A minibinder for a FAS1-like dehydratase domain

The target was a bacterial FAS1-like dehydratase domain-containing protein. Its site combined an exposed β-strand edge with a largely hydrophobic helical surface.

Target sequence: MVDQSAVGRRFTPVTAHVEAGRLRYFLDTLGETNPVYRDTTAAKAAGLAAPPIPPTYLFCLEMLDNEKPFEFLEALEIDLGRVLHGEQSFTYHAPVMVGDTLTFSPQVTSVADKKGGAMTLIGVETTVTNQHGVHVADTTRTIVVRNG

Starting 75-residue binder: QPYLSLRFRFRYAKDPDGQARLTGVEDLDGRFRLVDARPVRETPEVVTFLAKLENRNGDRLPLLVPVPKNAPFVY

The predicted pose of the binder on its target:
């Protein structure tokens, strides 16, 4: 079982730069053609200073150069073979646009036993700040692991 | 920005070939559905999938989902 003392543990922050070329690769792969994501004139017509990211691209940015996406499980000495499934969510507080540099700062925020101790739910919340120190978003990951 | 908050649940399974796959991405609010998932990166322990999500308006969103490569089938 995972000990409640894990709550509050922090892990290595991830920094990502929102590059237009890399975003264009994802948009092309998706077949997403809305010019707001590619064209500064279209973005300005929509009231933004630059093309915004597609909403879920926030998770892509966190993962693009992340070689250890389960670092928190390893730090808690949990075998990846015990992972049953996961959840992710995000909430934006401010716009994120091409040209931003984002810092993802993860922390374990919950550990809860379920099914009479047969499973543990581990919650990780990540604060996302930009190059100006603005808190632009929060993300969450919930990982369900079996005990035993 | 459209979609200020979204929530997803992921499901993993092994193929008949024994390969770890991302078999489900569920939008917990029912707005987007999974239309494709392809492996795009692999380490010794993890396969990362690019999931393509679409709503009924044709909006398309990307999601990178890491999947443990050797998680056992527990049924």
């Amino acid at each position: 079982m995972v000990d409640q003392s894990a709550v509050g543990r922090r892990f290595t922050p991830v920094t990502a730069h929102v590059e237009a070329g890399r975003l264009r690769y994802f948009l092309d792969t998706l077949g997403e053609t809305n010019p707001v994501y590619r064209d500064t004139t279209a973005a300005k017509a929509a009231g933004l200073a630059a093309p915004p990211i597609p909403p879920t691209y926030l998770f892509c940015l966190e993962m693009l150069d992340n070689e250890k996406p389960f670092e928190f499980l390893e730090a808690l000495e949990i075998d990846l073979g015990r992972v049953l499934h996961g959840e992710q969510s995000f909430t934006y507080h401010a716009p994120v646009m091409v040209g931003d540099t984002l810092t993802f700062s993860p922390q374990v925020t919950s550990v809860a036993d379920k099914k009479g101790g047969a499973m543990t739910l581990i919650g990780v919340e990540t604060t996302v700040t930009n190059q100006h120190g603005v808190h632009v978003a929060d993300t969450t990951r919930t990982i369900v692991v079996r005990n035993g | 920005q459209p979609y200020l908050s979204l929530r997803f649940r992921f499901r993993y399974a092994k193929d008949p070939d024994g390969q770890a796959r991302l078999t489900g991405v569920e939008d917990l609010d029912g707005r987007f559905r999974l239309v494709d998932a392809r492996p795009v990166r692999e380490t010794p322990e993890v396969v990362t999938f690019l999931a393509k999500l679409e709503n009924r308006n044709g909006d398309r969103l990307p999601l990178l989902v890491p999947v443990p490569k050797n998680a056992p089938f527990v049924y």

All complexes were modelled, and the outcomes were predictions drawn from them rather than measurements.

Initially, binder residues 4, 6, 8 and 10 formed backbone hydrogen bonds with target Tyr92, Phe90, Gln88 and Gly86, while the binder's fifth strand crossed the helices. All mutations were in the binder, and each variant was built on and compared with the best design so far.

1. Tyr3 to Trp, Ser5 to Ala and Tyr12 to Val together ranked worse. Trp3 still met target Pro55, but Ala5 lacked the hydroxyl that had bonded to the backbone of target Phe90, and Val12 lost hold of target Leu84 and His85. Either loss could have contributed.

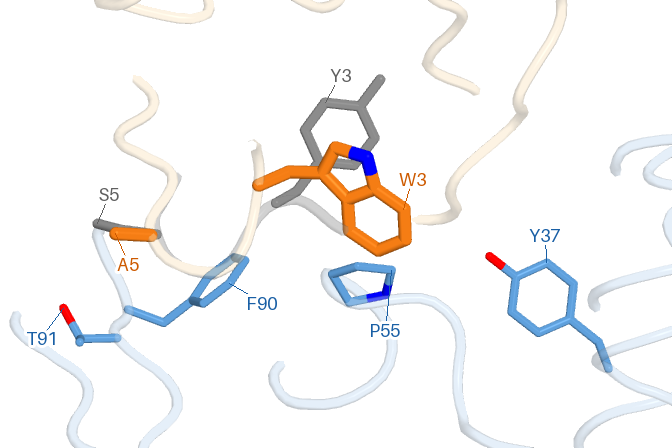
Tyr3 to Trp and Ser5 to Ala near target Pro55, Phe90 and Thr91, with old side chains gray, new ones orange and target residues blue. Only one of the repeated predictions is pictured each time, with dashes for its possible hydrogen bonds; some don't hold up in repeat predictions, and the text doesn't count them.

2. With Asp59 to Thr, Leu63 to Asn and Val67 to Ala, predicted affinity was far lower. Thr59 removed a negative charge near target Glu32, but Asn63 gave up packing against target Phe59, and Ala67 no longer grazed target Phe70. The hydrophobic losses probably outweighed any electrostatic relief.

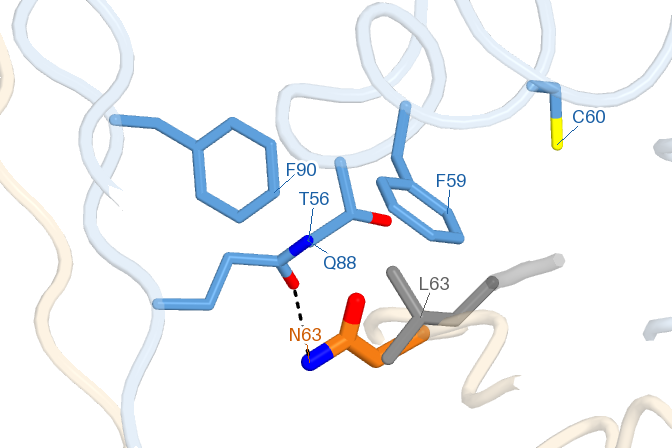
Leu63 to Asn among target Thr56, Phe59, Gln88 and Phe90.

3. The calculation disfavored Leu4 to Phe, Phe8 to His and Pro66 to Leu. Phe4 gained packing against target Pro55 and Tyr92, His8 traded contact with target Thr56 for target Gln88 and Phe90, and Leu66 lost target Pro69. Binder Leu6 also left target Phe90. Even a new hydrogen bond from His8 apparently failed to compensate.

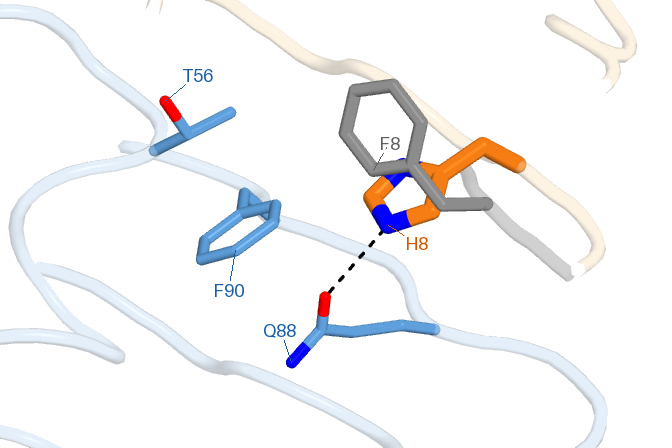
Phe8 to His beside target Thr56, Gln88 and Phe90.

4. Asn70 to His left predicted affinity about the same. This loop position had no lasting partner, and histidine only brushed target Gly81, consistent with a peripheral role.

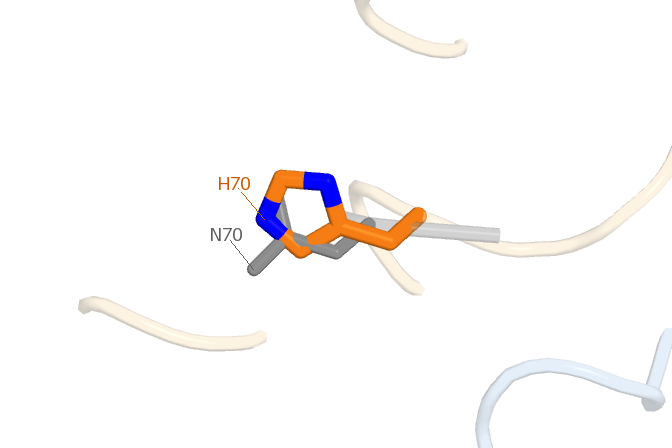
Asn70 to His, with no target residue close enough to draw.

5. A variant combining Phe8 to Arg, Tyr12 to Phe and Leu64 to Ser was predicted to bind far worse. It could not be placed reliably, so its contacts were unknown. Plausible causes were a new charge near target Thr56 and removal of the leucine that had covered target Phe26, Cys60 and Met63.

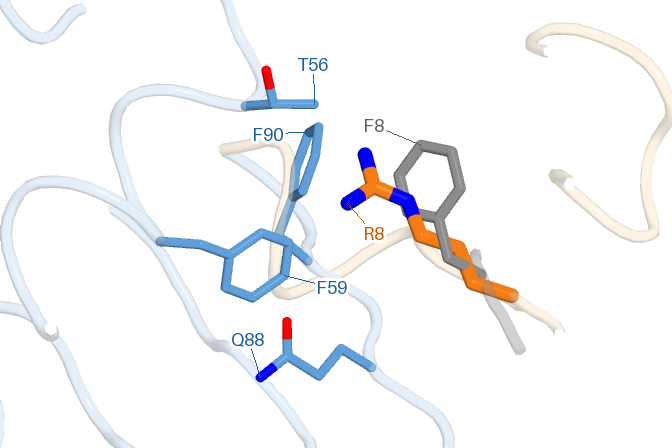
Phe8 to Arg, overlaid on the earlier pose, near target Thr56, Phe59, Gln88 and Phe90.

6. Pro62 to Tyr ranked better and was carried forward. In the fifth strand, Tyr62 kept a backbone hydrogen bond to target Thr56 and contact with target Leu30, but lost target Phe26, Tyr57 and Cys60. These local changes did not explain the gain. Adjustments elsewhere may have mattered, as binder Leu4 reached target Pro55 and binder Phe8 moved against target Phe90.

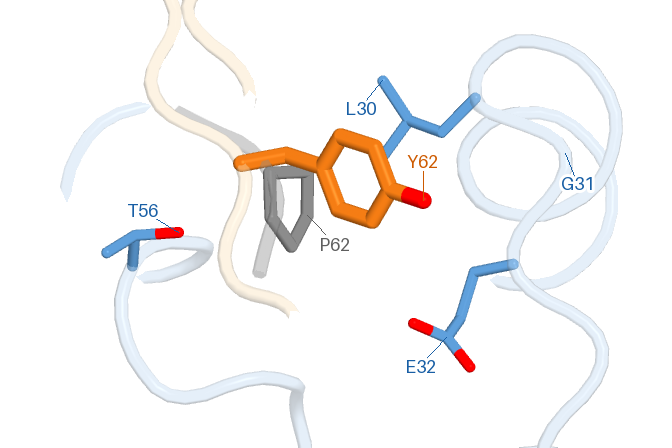
Pro62 to Tyr near target Leu30, Glu32 and Thr56, with the old binder overlaid on the new pose.

7. Pro2 to Ala ranked about the same and was not kept. Proline had rested against target Thr91, whereas alanine skimmed target Tyr92 and His93, suggesting that this contact near the binder's N terminus mattered little.

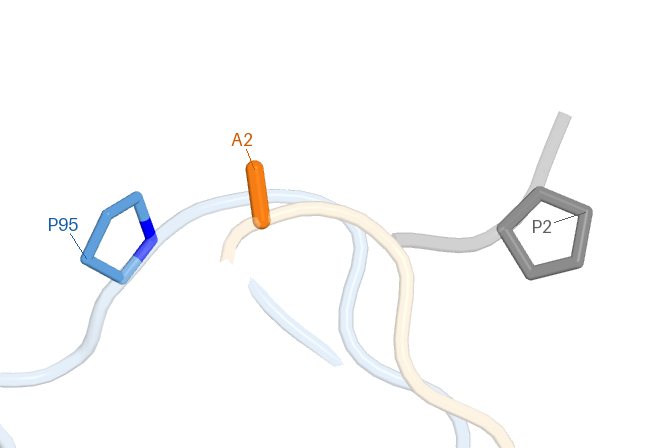
Pro2 to Ala near target Pro95, with the old binder overlaid on the new pose.

8. Arg7 to Asn, Leu28 to Asn and Ala71 to Pro were expected to reduce affinity greatly. Asn7 still met target Ser89, and the two loop mutations altered only glancing contacts. However, the binder shifted, separating its Leu4 from target Pro55 and its Phe10 from target His85. The contacts did not single out a cause.

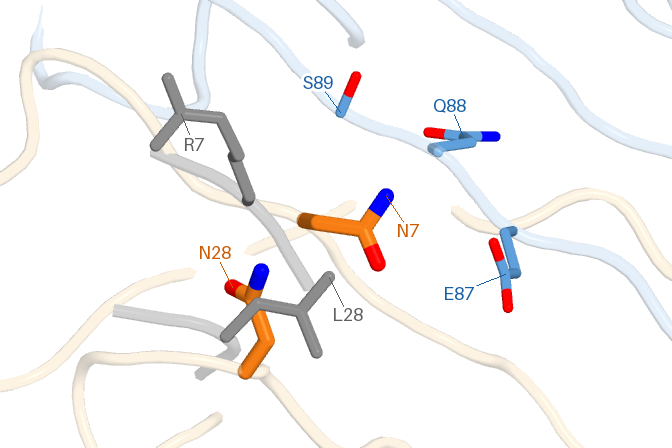
Arg7 to Asn and Leu28 to Asn near target Glu87, Gln88 and Ser89.

9. Leu61 to Ser was predicted to bind worse. This fifth-strand residue exchanged nonpolar contact with target Pro55 for a hydrogen bond to target Thr56. With Tyr62 beside it in the binder, that bond apparently did not repay the lost packing.

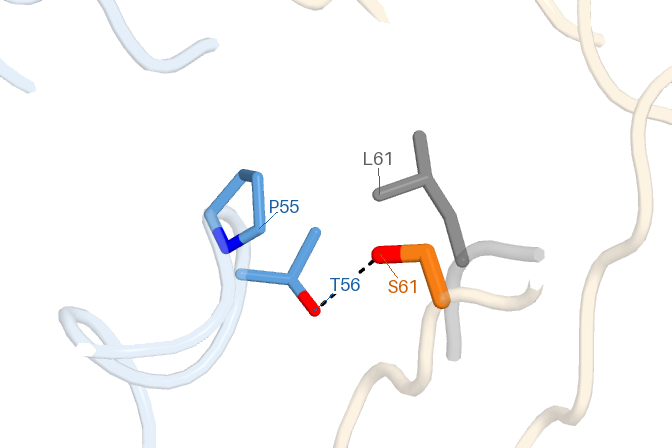
Leu61 to Ser beside target Pro55 and Thr56.

10. Leu4 to Lys, Leu28 to Asn and Phe73 to Glu ranked far worse. Lys4 kept its backbone bond but lost its packing, and Asn28 no longer grazed target Glu87. In the binder's tail, Phe73 had lain among target Arg82, Leu84, Met119, Val144 and Arg146, whereas Glu73 scarcely reached the last of these. Despite its arginines, this patch seemed to prefer a ring to an acid.

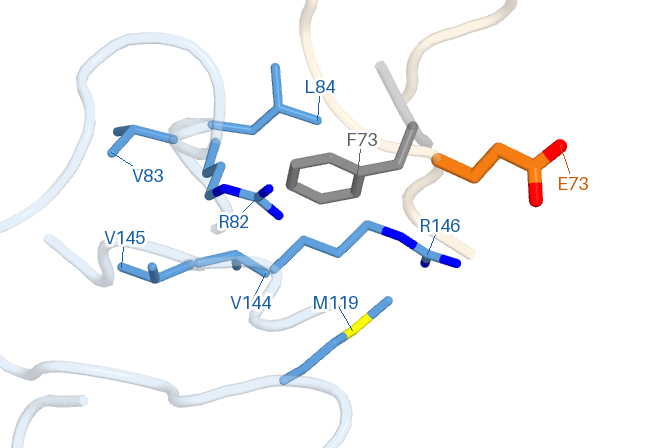
Phe73 to Glu near target Arg82, Leu84, Met119, Val144 and Arg146.

11. Predicted affinity was lower for Phe8 to Met. Backbone pairing with target Gln88 survived, but contact with target Phe90 disappeared. A flexible chain was probably a poor substitute for a flat ring against this aromatic partner.

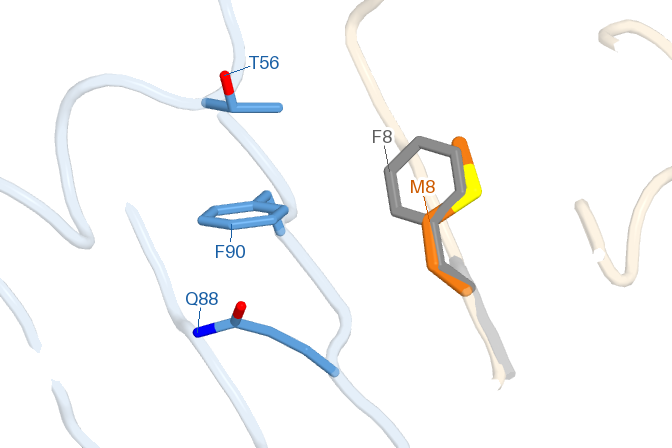
Phe8 to Met beside target Thr56, Gln88 and Phe90.

12. Leu4 to Arg, Leu61 to Ser and Tyr62 to Pro were favored by the calculation, and all were carried forward. Arg4 retained only the backbone bond to target Tyr92. Ser61 now kept contact with target Pro55 and hydrogen-bonded to both backbone and side chain of target Thr56, while the restored Pro62 nestled against target Phe26, Leu30, Pro54 and Cys60. The contrast with variant 9 suggested that serine fitted better beside proline, although Arg4 could also have contributed.

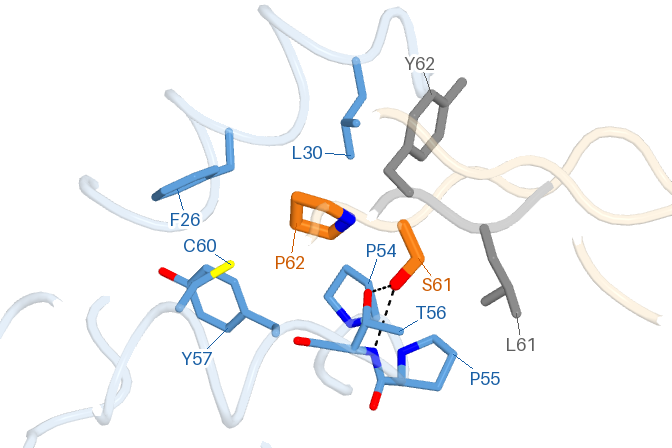
Tyr62 to Pro and Leu61 to Ser among target Phe26, Leu30, Pro55, Thr56 and Cys60.

13. Arg9 to Leu, Pro66 to Val and Val67 to Glu were expected to reduce affinity. Leu9 still touched target Glu87 but could not form arginine's salt bridge. Val66 lost target Met63, and Glu67 found no stable partner. Both the ion pair and the proline contact may have counted.

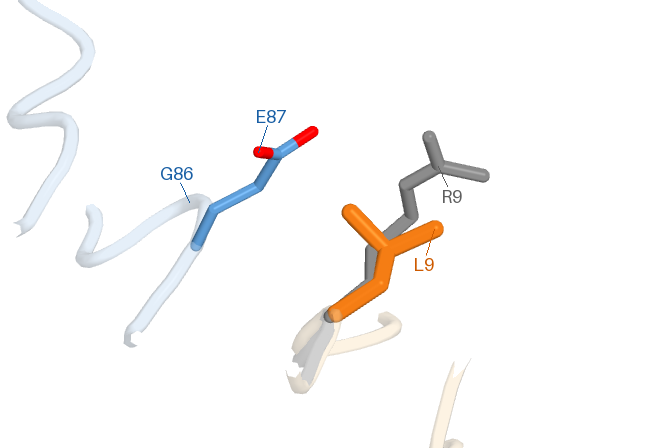
Arg9 to Leu beside target Gly86 and Glu87.

14. The combination of Ser5 to Trp, Arg7 to Tyr and Tyr75 to Thr ranked worse. Position 5 remained marginal, and Tyr7 gained a hydrogen bond to target Glu87. The likelier cost lay at the binder's C terminus, where Tyr75 had covered target Leu84, Gly86, Met119 and Val144 and bonded to the target backbone at His85 and Gly86. Threonine preserved none of this.

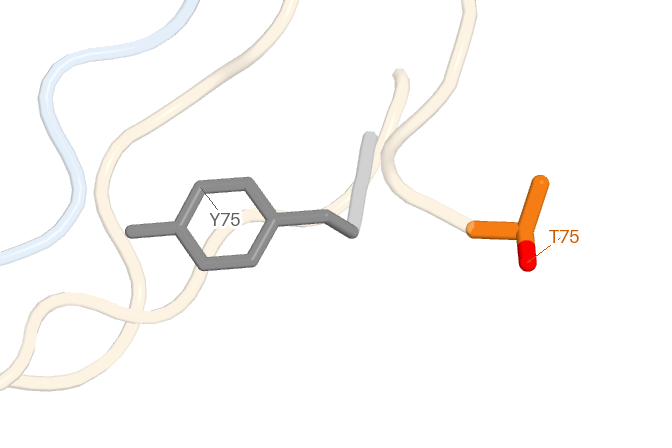
Tyr75 to Thr, with the old binder overlaid on the new pose and no target residue close enough to draw.

15. With Phe8 to His, Phe32 to Arg and Leu64 to Tyr, the design was predicted to bind far worse. It adopted a different pose, in which His8 paired with target Phe90 instead of Gln88 and Arg32 lost target Pro55. Tyr64 lay by target Leu30 and Thr56, away from the leucine's seat on target Phe26, Cys60, Met63 and Leu64. It may have been too bulky there, though no mutation was isolated.

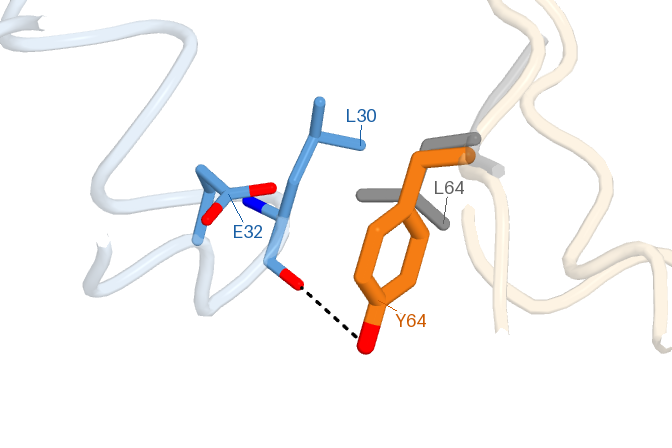
Leu64 to Tyr near target Leu30 and Glu32, with the old binder overlaid on the new pose.

16. Arg60 to Lys left the ranking essentially unchanged and was not kept. Lysine lost a hydrogen bond to the backbone of target Leu30 but lay along target residues 30 to 32 and kept its backbone bond to target Glu32. Either long, basic side chain seemed acceptable.

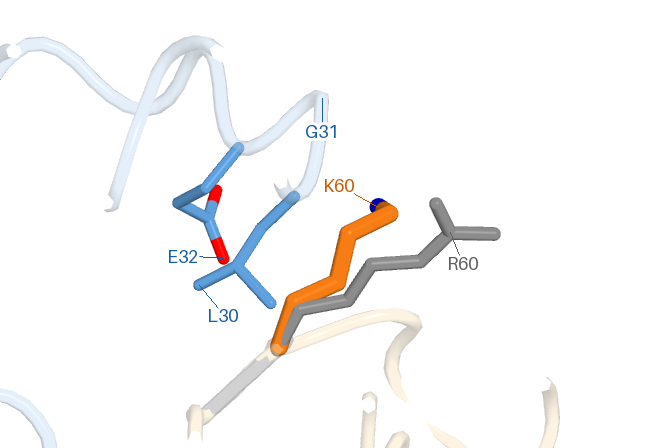
Arg60 to Lys beside target Leu30, Gly31 and Glu32.

The best design overall was variant 12, which ranked far better than the start and had a confidently modelled interface. Because position 62 had reverted, its only net mutations were Leu4 to Arg and Leu61 to Ser.

Final sequence: QPYRSLRFRFRYAKDPDGQARLTGVEDLDGRFRLVDARPVRETPEVVTFLAKLENRNGDRSPLLVPVPKNAPFVY

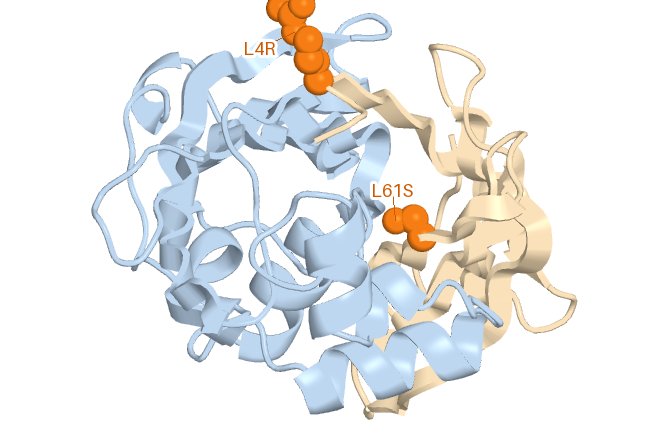
The whole final complex, with the target pale blue, the binder pale orange and its Arg4 and Ser61 side chains as orange spheres.

The predictions favored a binder strand paired with target Gly86 to Tyr92. Phenylalanine at binder position 8, against target Phe90, had the most direct support. Combined mutations also pointed to Arg9 opposite target Glu87 and Tyr12 against target Leu84 and His85.

Over the target's helices, the favored binder carried a small hydrogen-bonding Ser61 beside Pro62, a pair tested only with Arg4, followed by nonpolar Leu63, Leu64 and Pro66. Position 60 accepted arginine or lysine. In the binder's tail, aromatic Phe73 and Tyr75 covered the patch around target Leu84 and Met119. The calculation disfavored variants that put polar or charged side chains at binder positions 8, 63, 64 or 73, or a short one at 75, even when they gained hydrogen bonds.